Interviewer: An arginine stands out on this target, a long, positively charged side chain on a strand surface, with an aromatic residue and a methionine right after it in the chain. The target is a DUF306 domain-containing protein from Neoroseomonas, and the binder is a nanobody, which reaches its target mainly through three loops, CDR1 to CDR3.

Target sequence: MPLSRRSAMLACLALTAAPAAFAQAPSNLSGHWRTDAIGAARLPATPHPDITFGAEGRAYGSSGCSRFMGGFTLDGAALRFDPIAGTRMACEPPAMEVEQRFLDALAAVRGWRLEGPALLLTDGTGATVLRLLRAEAG

Starting nanobody: QVQLVESGGGLVQSGDSLRLSCTASGRTFSFFLMGWYRQAPGKRRELVADIYFNGNAHYADSVKGRFTISRDNTKDTVYLQMNSLKPEDTAVYYCNAASAEDDGQYWGKGTQVTVSS

A model of the two together, with the target as the first chain:
Amino acid sequence: MPLSRRSAMLACLALTAAPAAFAQAPSNLSGHWRTDAIGAARLPATPHPDITFGAEGRAYGSSGCSRFMGGFTLDGAALRFDPIAGTRMACEPPAMEVEQRFLDALAAVRGWRLEGPALLLTDGTGATVLRLLRAEAG
Amino acid sequence: QVQLVESGGGLVQSGDSLRLSCTASGRTFSFFLMGWYRQAPGKRRELVADIYFNGNAHYADSVKGRFTISRDNTKDTVYLQMNSLKPEDTAVYYCNAASAEDDGQYWGKGTQVTVSS
């Protein structure tokens, strides 16, 4: 490990605490999105979770069964959600399964990009965990 | 101790209107979501309408166009204006609120709405 010992001195670099990214989501991310796929799996006809990227770093919507709200931080293409609060309603399958998959996917998100009309939310490896399309009003 | 207190229920005729209200007390934190559920005899509790802190509202299909939900965040109060009531709207109506701060969900004791034909 001779070269890696010298790299250890760089671990002492002062990391300035960047201000929390509570900035407004950019216009191409903000607004209301409906989930088209979770990971590689297609959703049943219903439910389709939805998410709104709102003001002050707050996202909210339906997980398919329950309503939810959570904070998010955004730094360029980097995106991360704080722990999600929800109403935790009891629902029949498949809504309960969709809810769990959606919430697990949100917890894994580390980035975002647009691909045509779709919003792709990606994990730390760059794999898509959520594919969403803009939702119509109502 | 958080308490949700409903009012405005009663017995009315088909076609009448009622306005429900629900006020939260016992805490000063805001709710990201407030709303109304109902349960008719022999049926499961179902969402009627809910409304986010910013005024975004959702309605069950069976009440769209007849019911309107609103909230006053300065009073921690949610309202349900129920127009063109039908016998099938007969149920106990429950107030619900959810907080992100404690990840808590709170329920009122319910108020009876009865619509006679």

Which residues meet at the start?

Designer: Numbering runs straight along each chain. The arginine is the target's Arg67, followed by Phe68 and Met69. The binder's Asp50 forms a salt bridge with it, and the binder's Leu33, Tyr52 and His58 pack against it. Nearby, the binder's Asn54 and Asn56 hydrogen-bond to the target's Tyr60. From CDR3, the binder's Asp103 pairs with the target's Arg88. All the structures and all the changes in binding discussed here are computed, not measured, so whether any of these designs really binds is unknown.

Interviewer: The first trial is A100F, in CDR3. What does a large aromatic ring do there?

Designer: A100F is predicted to bind much worse, so the baseline keeps Ala100. That alanine only grazes the target's Met69 and Ala85. With phenylalanine, the model finds no placement it can trust, so there are no new contacts to compare. The likely problem is size: a bulky ring replaces one of the smallest side chains.

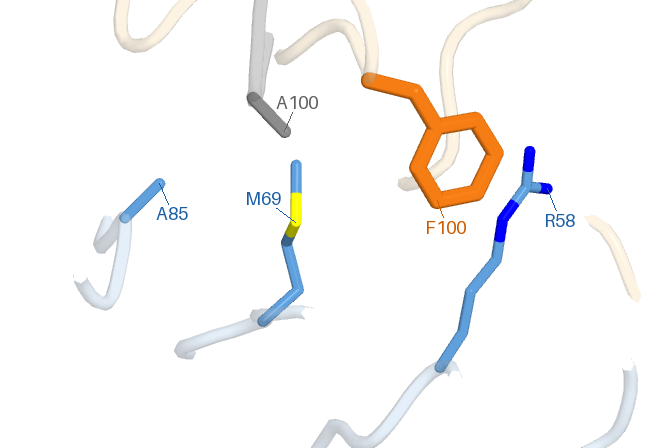
Mutation A100F, with the old side chain in gray, the new one in orange and the target's Arg58, Met69 and Ala85 in blue. These views use one predicted model apiece and draw its polar contacts as dashes; the description keeps to bonds found in a majority of the models.

Interviewer: Next is N54E in CDR2, which swaps a neutral side chain for a negatively charged one.

Designer: With N54E, predicted binding is about the same, and the baseline does not change. Asn54 hydrogen-bonds to the target's Tyr60. Glu54 keeps that bond, packs on the same tyrosine and adds a hydrogen bond to the backbone of the target's Ala55. Meanwhile the binder's neighboring Phe53 loses its packing on the target's Arg58 and Tyr60. The gains and losses may roughly cancel.

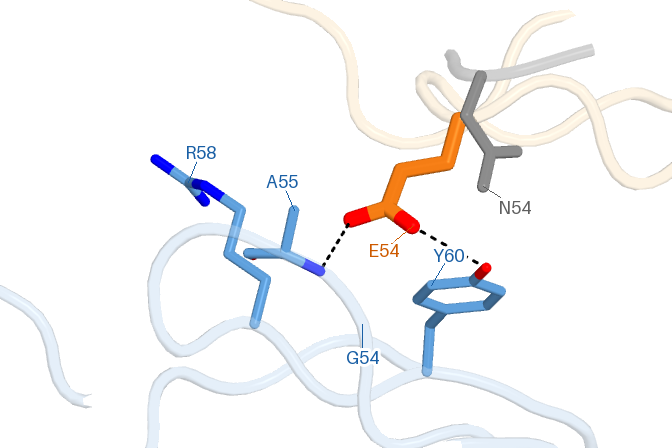
Mutation N54E beside the target's Gly54, Ala55, Arg58 and Tyr60.

Interviewer: The third trial is Y52F + N54E. It repeats the glutamate and also strips the hydroxyl from Tyr52 in CDR2.

Designer: Y52F + N54E is predicted to bind better, and both mutations enter the baseline. Tyr52 packs on the target's Tyr60, Gly61 and Arg67 and hydrogen-bonds to the backbone of Gly61. Phe52 gives up that bond but keeps all the packing. Glu54 makes the same contacts as in the previous trial, and the binder's Asn56 now packs on the target's Tyr60, while Phe53 no longer does. Since N54E alone changes little, Y52F seems to matter, at least alongside Glu54; it is not tested by itself. A plausible reading is that the ring counts for more here than the polar hydroxyl.

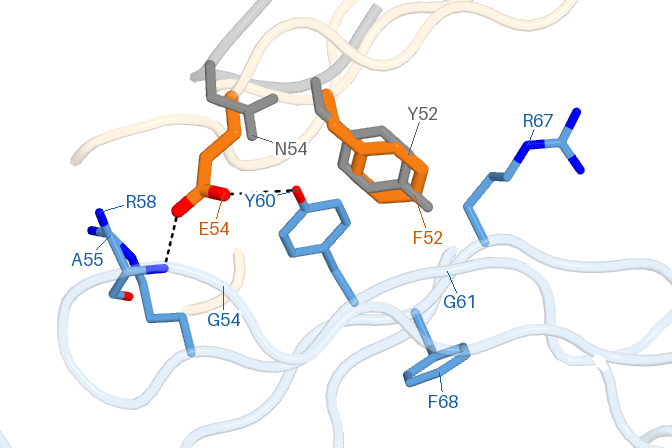
Mutations Y52F + N54E near the target's Gly54, Ala55, Arg58, Tyr60, Gly61, Arg67 and Phe68.

Interviewer: Now CDR1, with F32W. One aromatic side chain replaces another, larger one.

Designer: Predicted binding is weaker with F32W, so Phe32 stays in the baseline. Phe32 packs on the target's Met69, whereas Trp32 hardly reaches it. Around it, the binder's Phe31 picks up packing on the target's Arg58 and Met69, and the backbone of the binder's Ser30 hydrogen-bonds to Arg58. In exchange, Glu54 loses its bond to the backbone of the target's Ala55. Tryptophan's extra bulk may simply suit this spot less well.

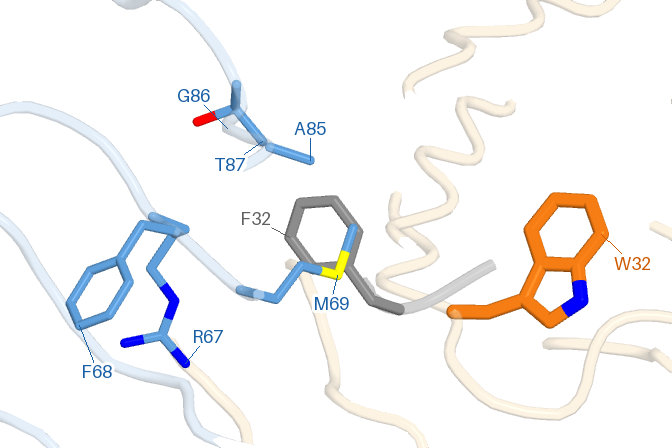
Mutation F32W and the target's Arg67, Phe68, Met69, Ala85, Gly86 and Thr87.

Interviewer: In the next trial, N56R puts a long, positively charged side chain in CDR2.

Designer: N56R is predicted to bind better, and Arg56 joins the baseline. Asn56 hydrogen-bonds to the target's Tyr60 and packs on it. Arg56 leaves that tyrosine and instead hydrogen-bonds to the target's His32 and Thr52, also packing on His32. The binder's Phe32 gains packing on the target's Arg67. Arginine's length probably helps, since it reaches polar partners that asparagine does not touch.

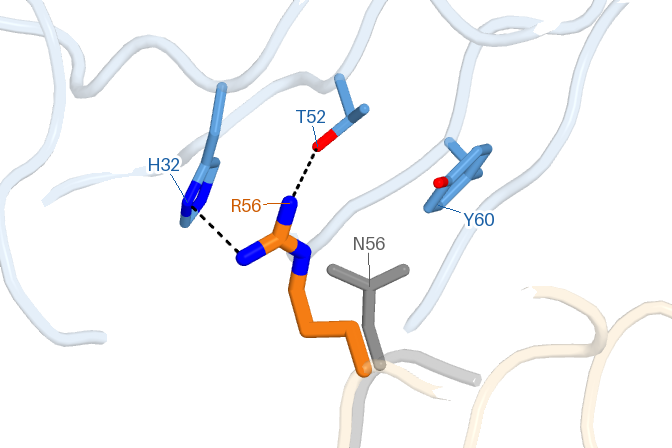
Mutation N56R, shown with the target's His32, Thr52 and Tyr60.

Interviewer: The sixth trial pairs two CDR3 mutations, A100L + D103Y: a larger greasy side chain, and an aromatic in place of an acid.

Designer: Together, A100L + D103Y are predicted to bind much worse, so neither is kept. Leu100 does gain contacts, packing on the target's Arg58, Met69 and Gly70, where Ala100 packs on Met69 alone. At the other position, Asp103 holds a salt bridge and a backbone hydrogen bond to the target's Arg88, a side-chain bond to the backbone of Gly86, and packing on Ala85. Tyr103 keeps only the packing. The whole pose shifts too, and the binder's Phe32 trades Arg67, Phe68 and Ala85 on the target for Tyr60. Tyrosine has no charge to offer Arg88, which is a likely part of the trouble, but the trial can't divide the blame between the two mutations.

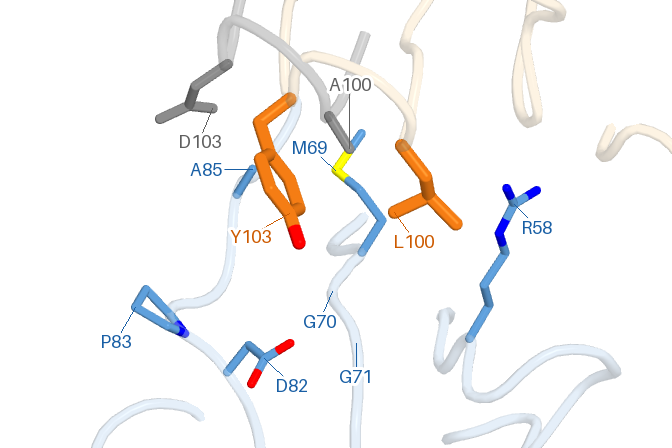
Mutations A100L + D103Y around the target's Arg58, Met69, Gly70, Gly71, Asp82, Pro83 and Ala85.

Interviewer: D50S goes straight to the partner of that distinctive arginine.

Designer: D50S is predicted to bind much worse, and the baseline holds on to Asp50. That aspartate packs on the target's Arg67 and forms a salt bridge with it. With serine, the model offers no dependable pose. Serine is polar but uncharged, so it can't replace the salt bridge, and that loss is the natural suspect.

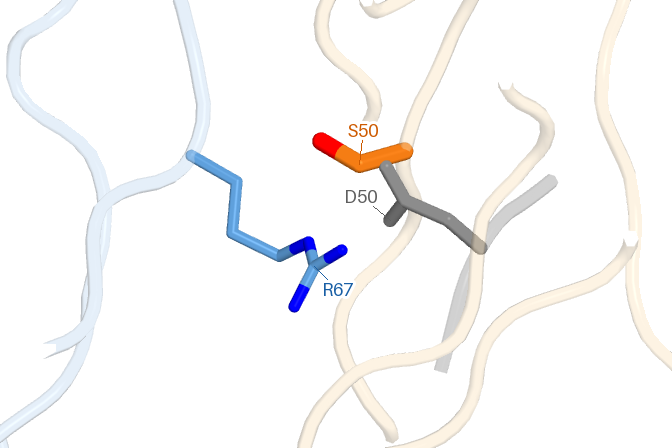
Mutation D50S facing the target's Arg67.

Interviewer: Then comes S30D + F52S, which adds an acid in CDR1 and removes the aromatic ring at position 52.

Designer: Predicted binding is much weaker for S30D + F52S, and the baseline stays put. Ser30 only brushes the target's Arg58, while Phe52 packs on Tyr60, Gly61 and Arg67. The pair leaves no arrangement the model is sure of. Losing the ring looks like the costlier change, given how much Phe52 touches, but this trial doesn't separate the two.

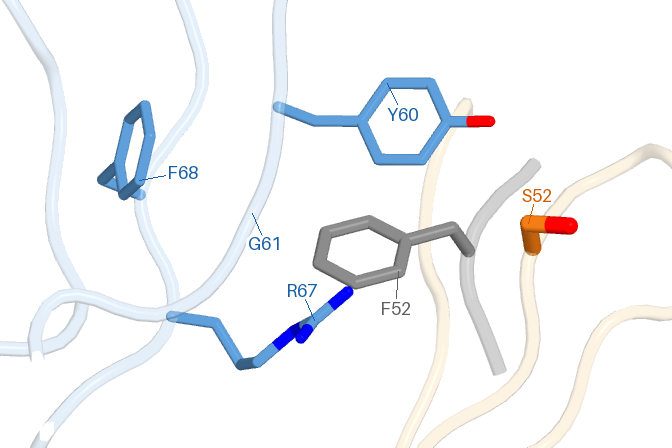
Mutation F52S, from the pair S30D + F52S, near the target's Tyr60, Gly61, Arg67 and Phe68.

Interviewer: H58Y is next, at the end of CDR2.

Designer: H58Y is predicted to bind better, and Tyr58 goes into the baseline. His58 packs only on the target's Arg67. Tyr58 keeps that contact, extends the packing to the target's Asp50, Gly61 and Ser62, and hydrogen-bonds to that Asp50. The binder's Phe32 now packs on the target's Arg58 and Tyr60 rather than Arg67, Phe68 and Ala85, and Leu33 gains Met69. A larger aromatic side chain with a hydroxyl seems to suit this mixed surface.

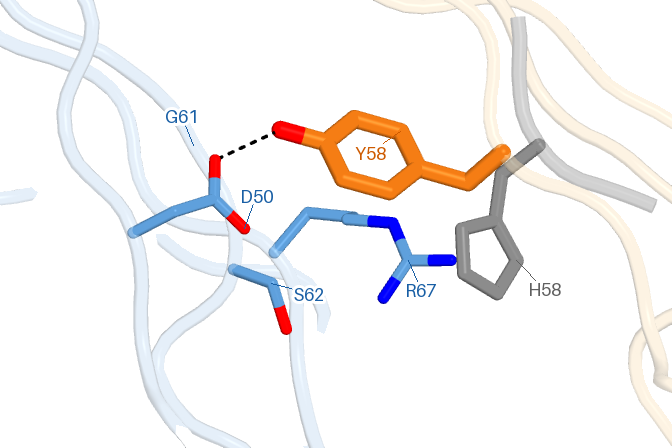
Mutation H58Y with the target's Asp50, Gly61, Ser62 and Arg67.

Interviewer: F52R + Y58L changes both of those CDR2 aromatics at once.

Designer: F52R + Y58L is predicted to bind much worse, so both aromatics remain. In the baseline, Phe52 packs on the target's Tyr60, Gly61, Arg67 and Met69, and Tyr58 makes the contacts just described. With both replaced, no pose is reliable. Arg52 would bring positive charge close to the target's own Arg67, and Leu58 can't hydrogen-bond through its side chain. Either could hurt, and the trial doesn't say which matters more.

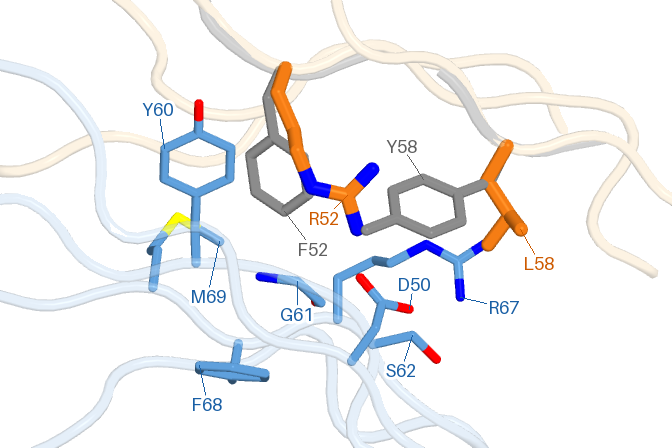
Mutations F52R + Y58L laid onto the earlier design's pose, with the target's Asp50, Tyr60, Gly61, Ser62, Arg67, Phe68 and Met69.

Interviewer: The eleventh trial is F52S by itself, without the change at Ser30.

Designer: On its own, F52S is predicted to bind much worse, and Phe52 stays. The model again reaches no trustworthy pose. So serine at this position is enough for a large predicted loss in the current baseline, with no help from S30D. Serine is small and polar, a poor stand-in for a ring that packs on four target residues.

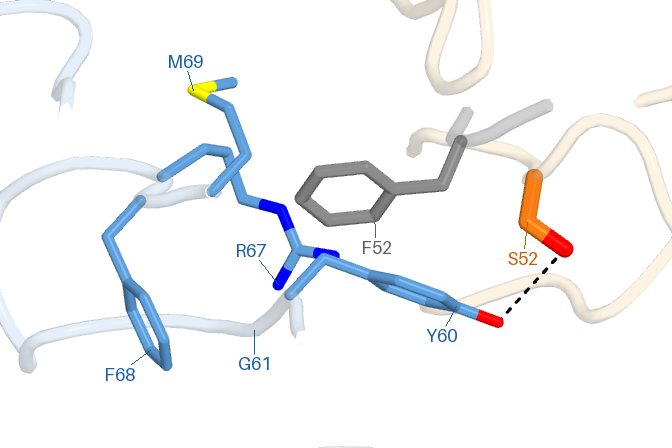
Mutation F52S by the target's Tyr60, Gly61, Arg67, Phe68 and Met69.

Interviewer: S99K places a long, charged side chain in CDR3.

Designer: S99K is predicted to bind worse, though not drastically, and the baseline keeps Ser99. The serine has only slight contact with the target's Met69 and Ala85, and Lys99 settles on nothing in particular. The contacts don't explain the drop well, beyond showing that the added length and charge find no partner.

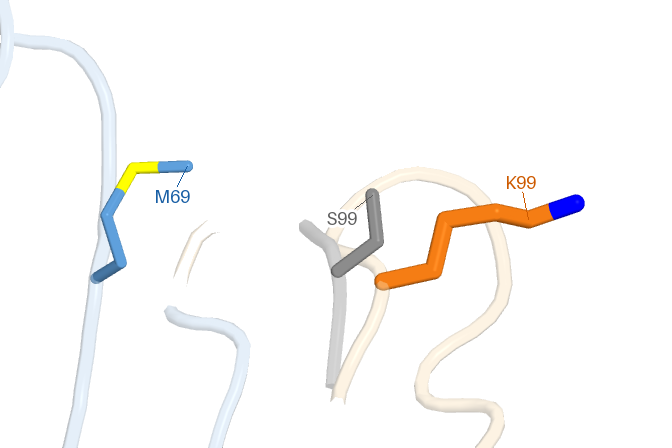
Mutation S99K and the target's Met69.

Interviewer: F52V returns to position 52, this time with a side chain that is still greasy but smaller and not aromatic.

Designer: Predicted binding is much weaker with F52V, so the baseline is unchanged. Once more the model has no confidence in any placement. Valine keeps the hydrophobic character of Phe52 but not its size or its ring, which suggests that being greasy is not enough here.

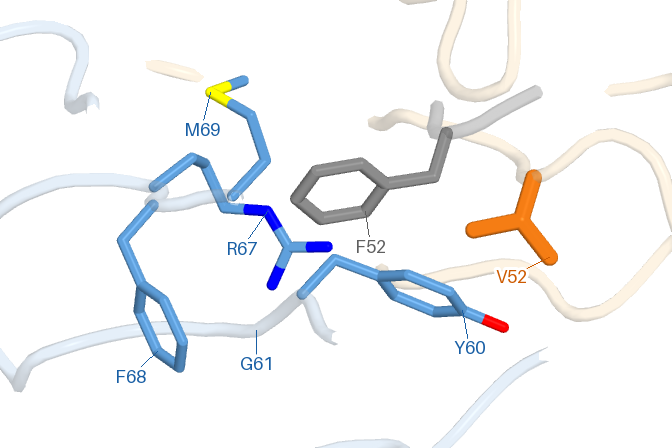
Mutation F52V among the target's Tyr60, Gly61, Arg67, Phe68 and Met69.

Interviewer: And Y58W, which keeps an aromatic at position 58 but makes it bigger?

Designer: Y58W is predicted to bind much worse, and Tyr58 is retained. Trp58 still packs on the target's Arg67 but loses the hydrogen bond to the target's Asp50 and the packing on Asp50, Gly61 and Ser62. The binder's Arg56 forms a salt bridge with that Asp50, yet Phe32 lets go of the target's Arg58 and Tyr60, and Leu33 of Met69. Tryptophan's greater size may be what breaks up the tyrosine's contacts.

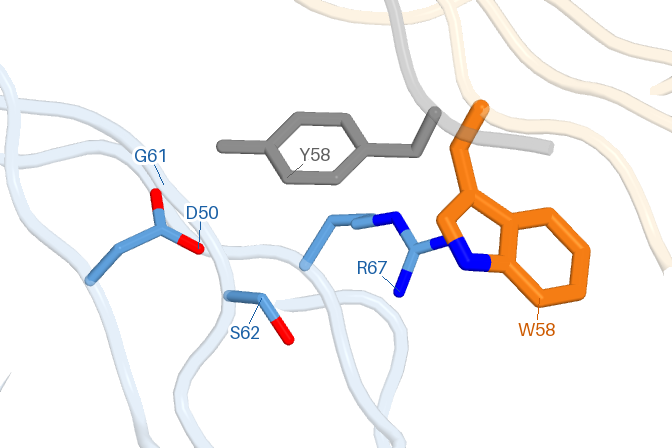
Mutation Y58W next to the target's Asp50, Gly61, Ser62 and Arg67.

Interviewer: D50S appears again, now with Tyr58 in the baseline. Does the new surrounding change anything?

Designer: D50S is still predicted to bind much worse, and Asp50 stays. The aspartate has the same salt bridge and packing on the target's Arg67 as before, and serine again leaves the model without a dependable pose. The improved surroundings don't make up for the missing charge, it seems.

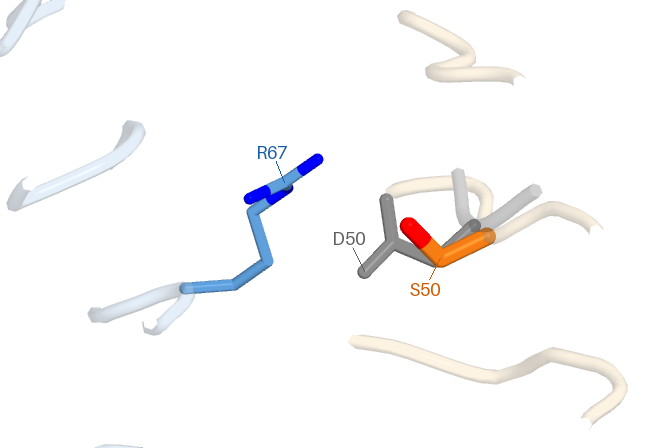
Mutation D50S opposite the target's Arg67, in the baseline that carries Tyr58.

Interviewer: Where does that leave the design?

Designer: The best design carries Y52F + N54E + N56R + H58Y, and it is predicted to bind much better than the start.

Final nanobody: QVQLVESGGGLVQSGDSLRLSCTASGRTFSFFLMGWYRQAPGKRRELVADIFFEGRAYYADSVKGRFTISRDNTKDTVYLQMNSLKPEDTAVYYCNAASAEDDGQYWGKGTQVTVSS

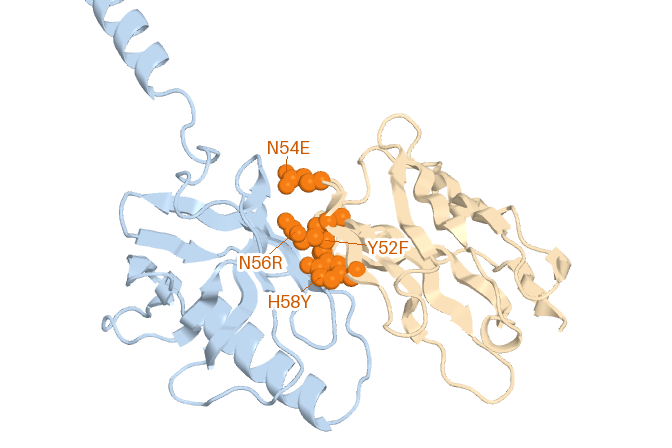
The whole final complex, with the target in pale blue, the binder in pale orange and the side chains that differ from the start as orange spheres.

Interviewer: So what does this target want from a binder?

Designer: The predictions favor an acid at binder position 50, to pair with the target's Arg67; serine fails there in both baselines. Beside it, position 52 favors a phenylalanine ring. Serine and valine each do badly there alone, and arginine does badly in a pair. Position 58 favors tyrosine, which improves on histidine and outdoes the larger tryptophan; leucine is tested only alongside F52R.

Around that core, arginine at 56 reaches the target's His32 and Thr52, and phenylalanine at 32 is favored over tryptophan. Glutamate at 54 is compatible with good predicted binding, but alone it adds little. In CDR3, a small residue at 100 looks safer than phenylalanine, and a lysine at 99 is best avoided. Keeping the acid at 103, opposite the target's Arg88, is sensible, though the evidence against tyrosine there is tied up with A100L.

The broader lesson is to match charge to the target's arginines, and to fit aromatic rings by size and polarity rather than making them as large as possible.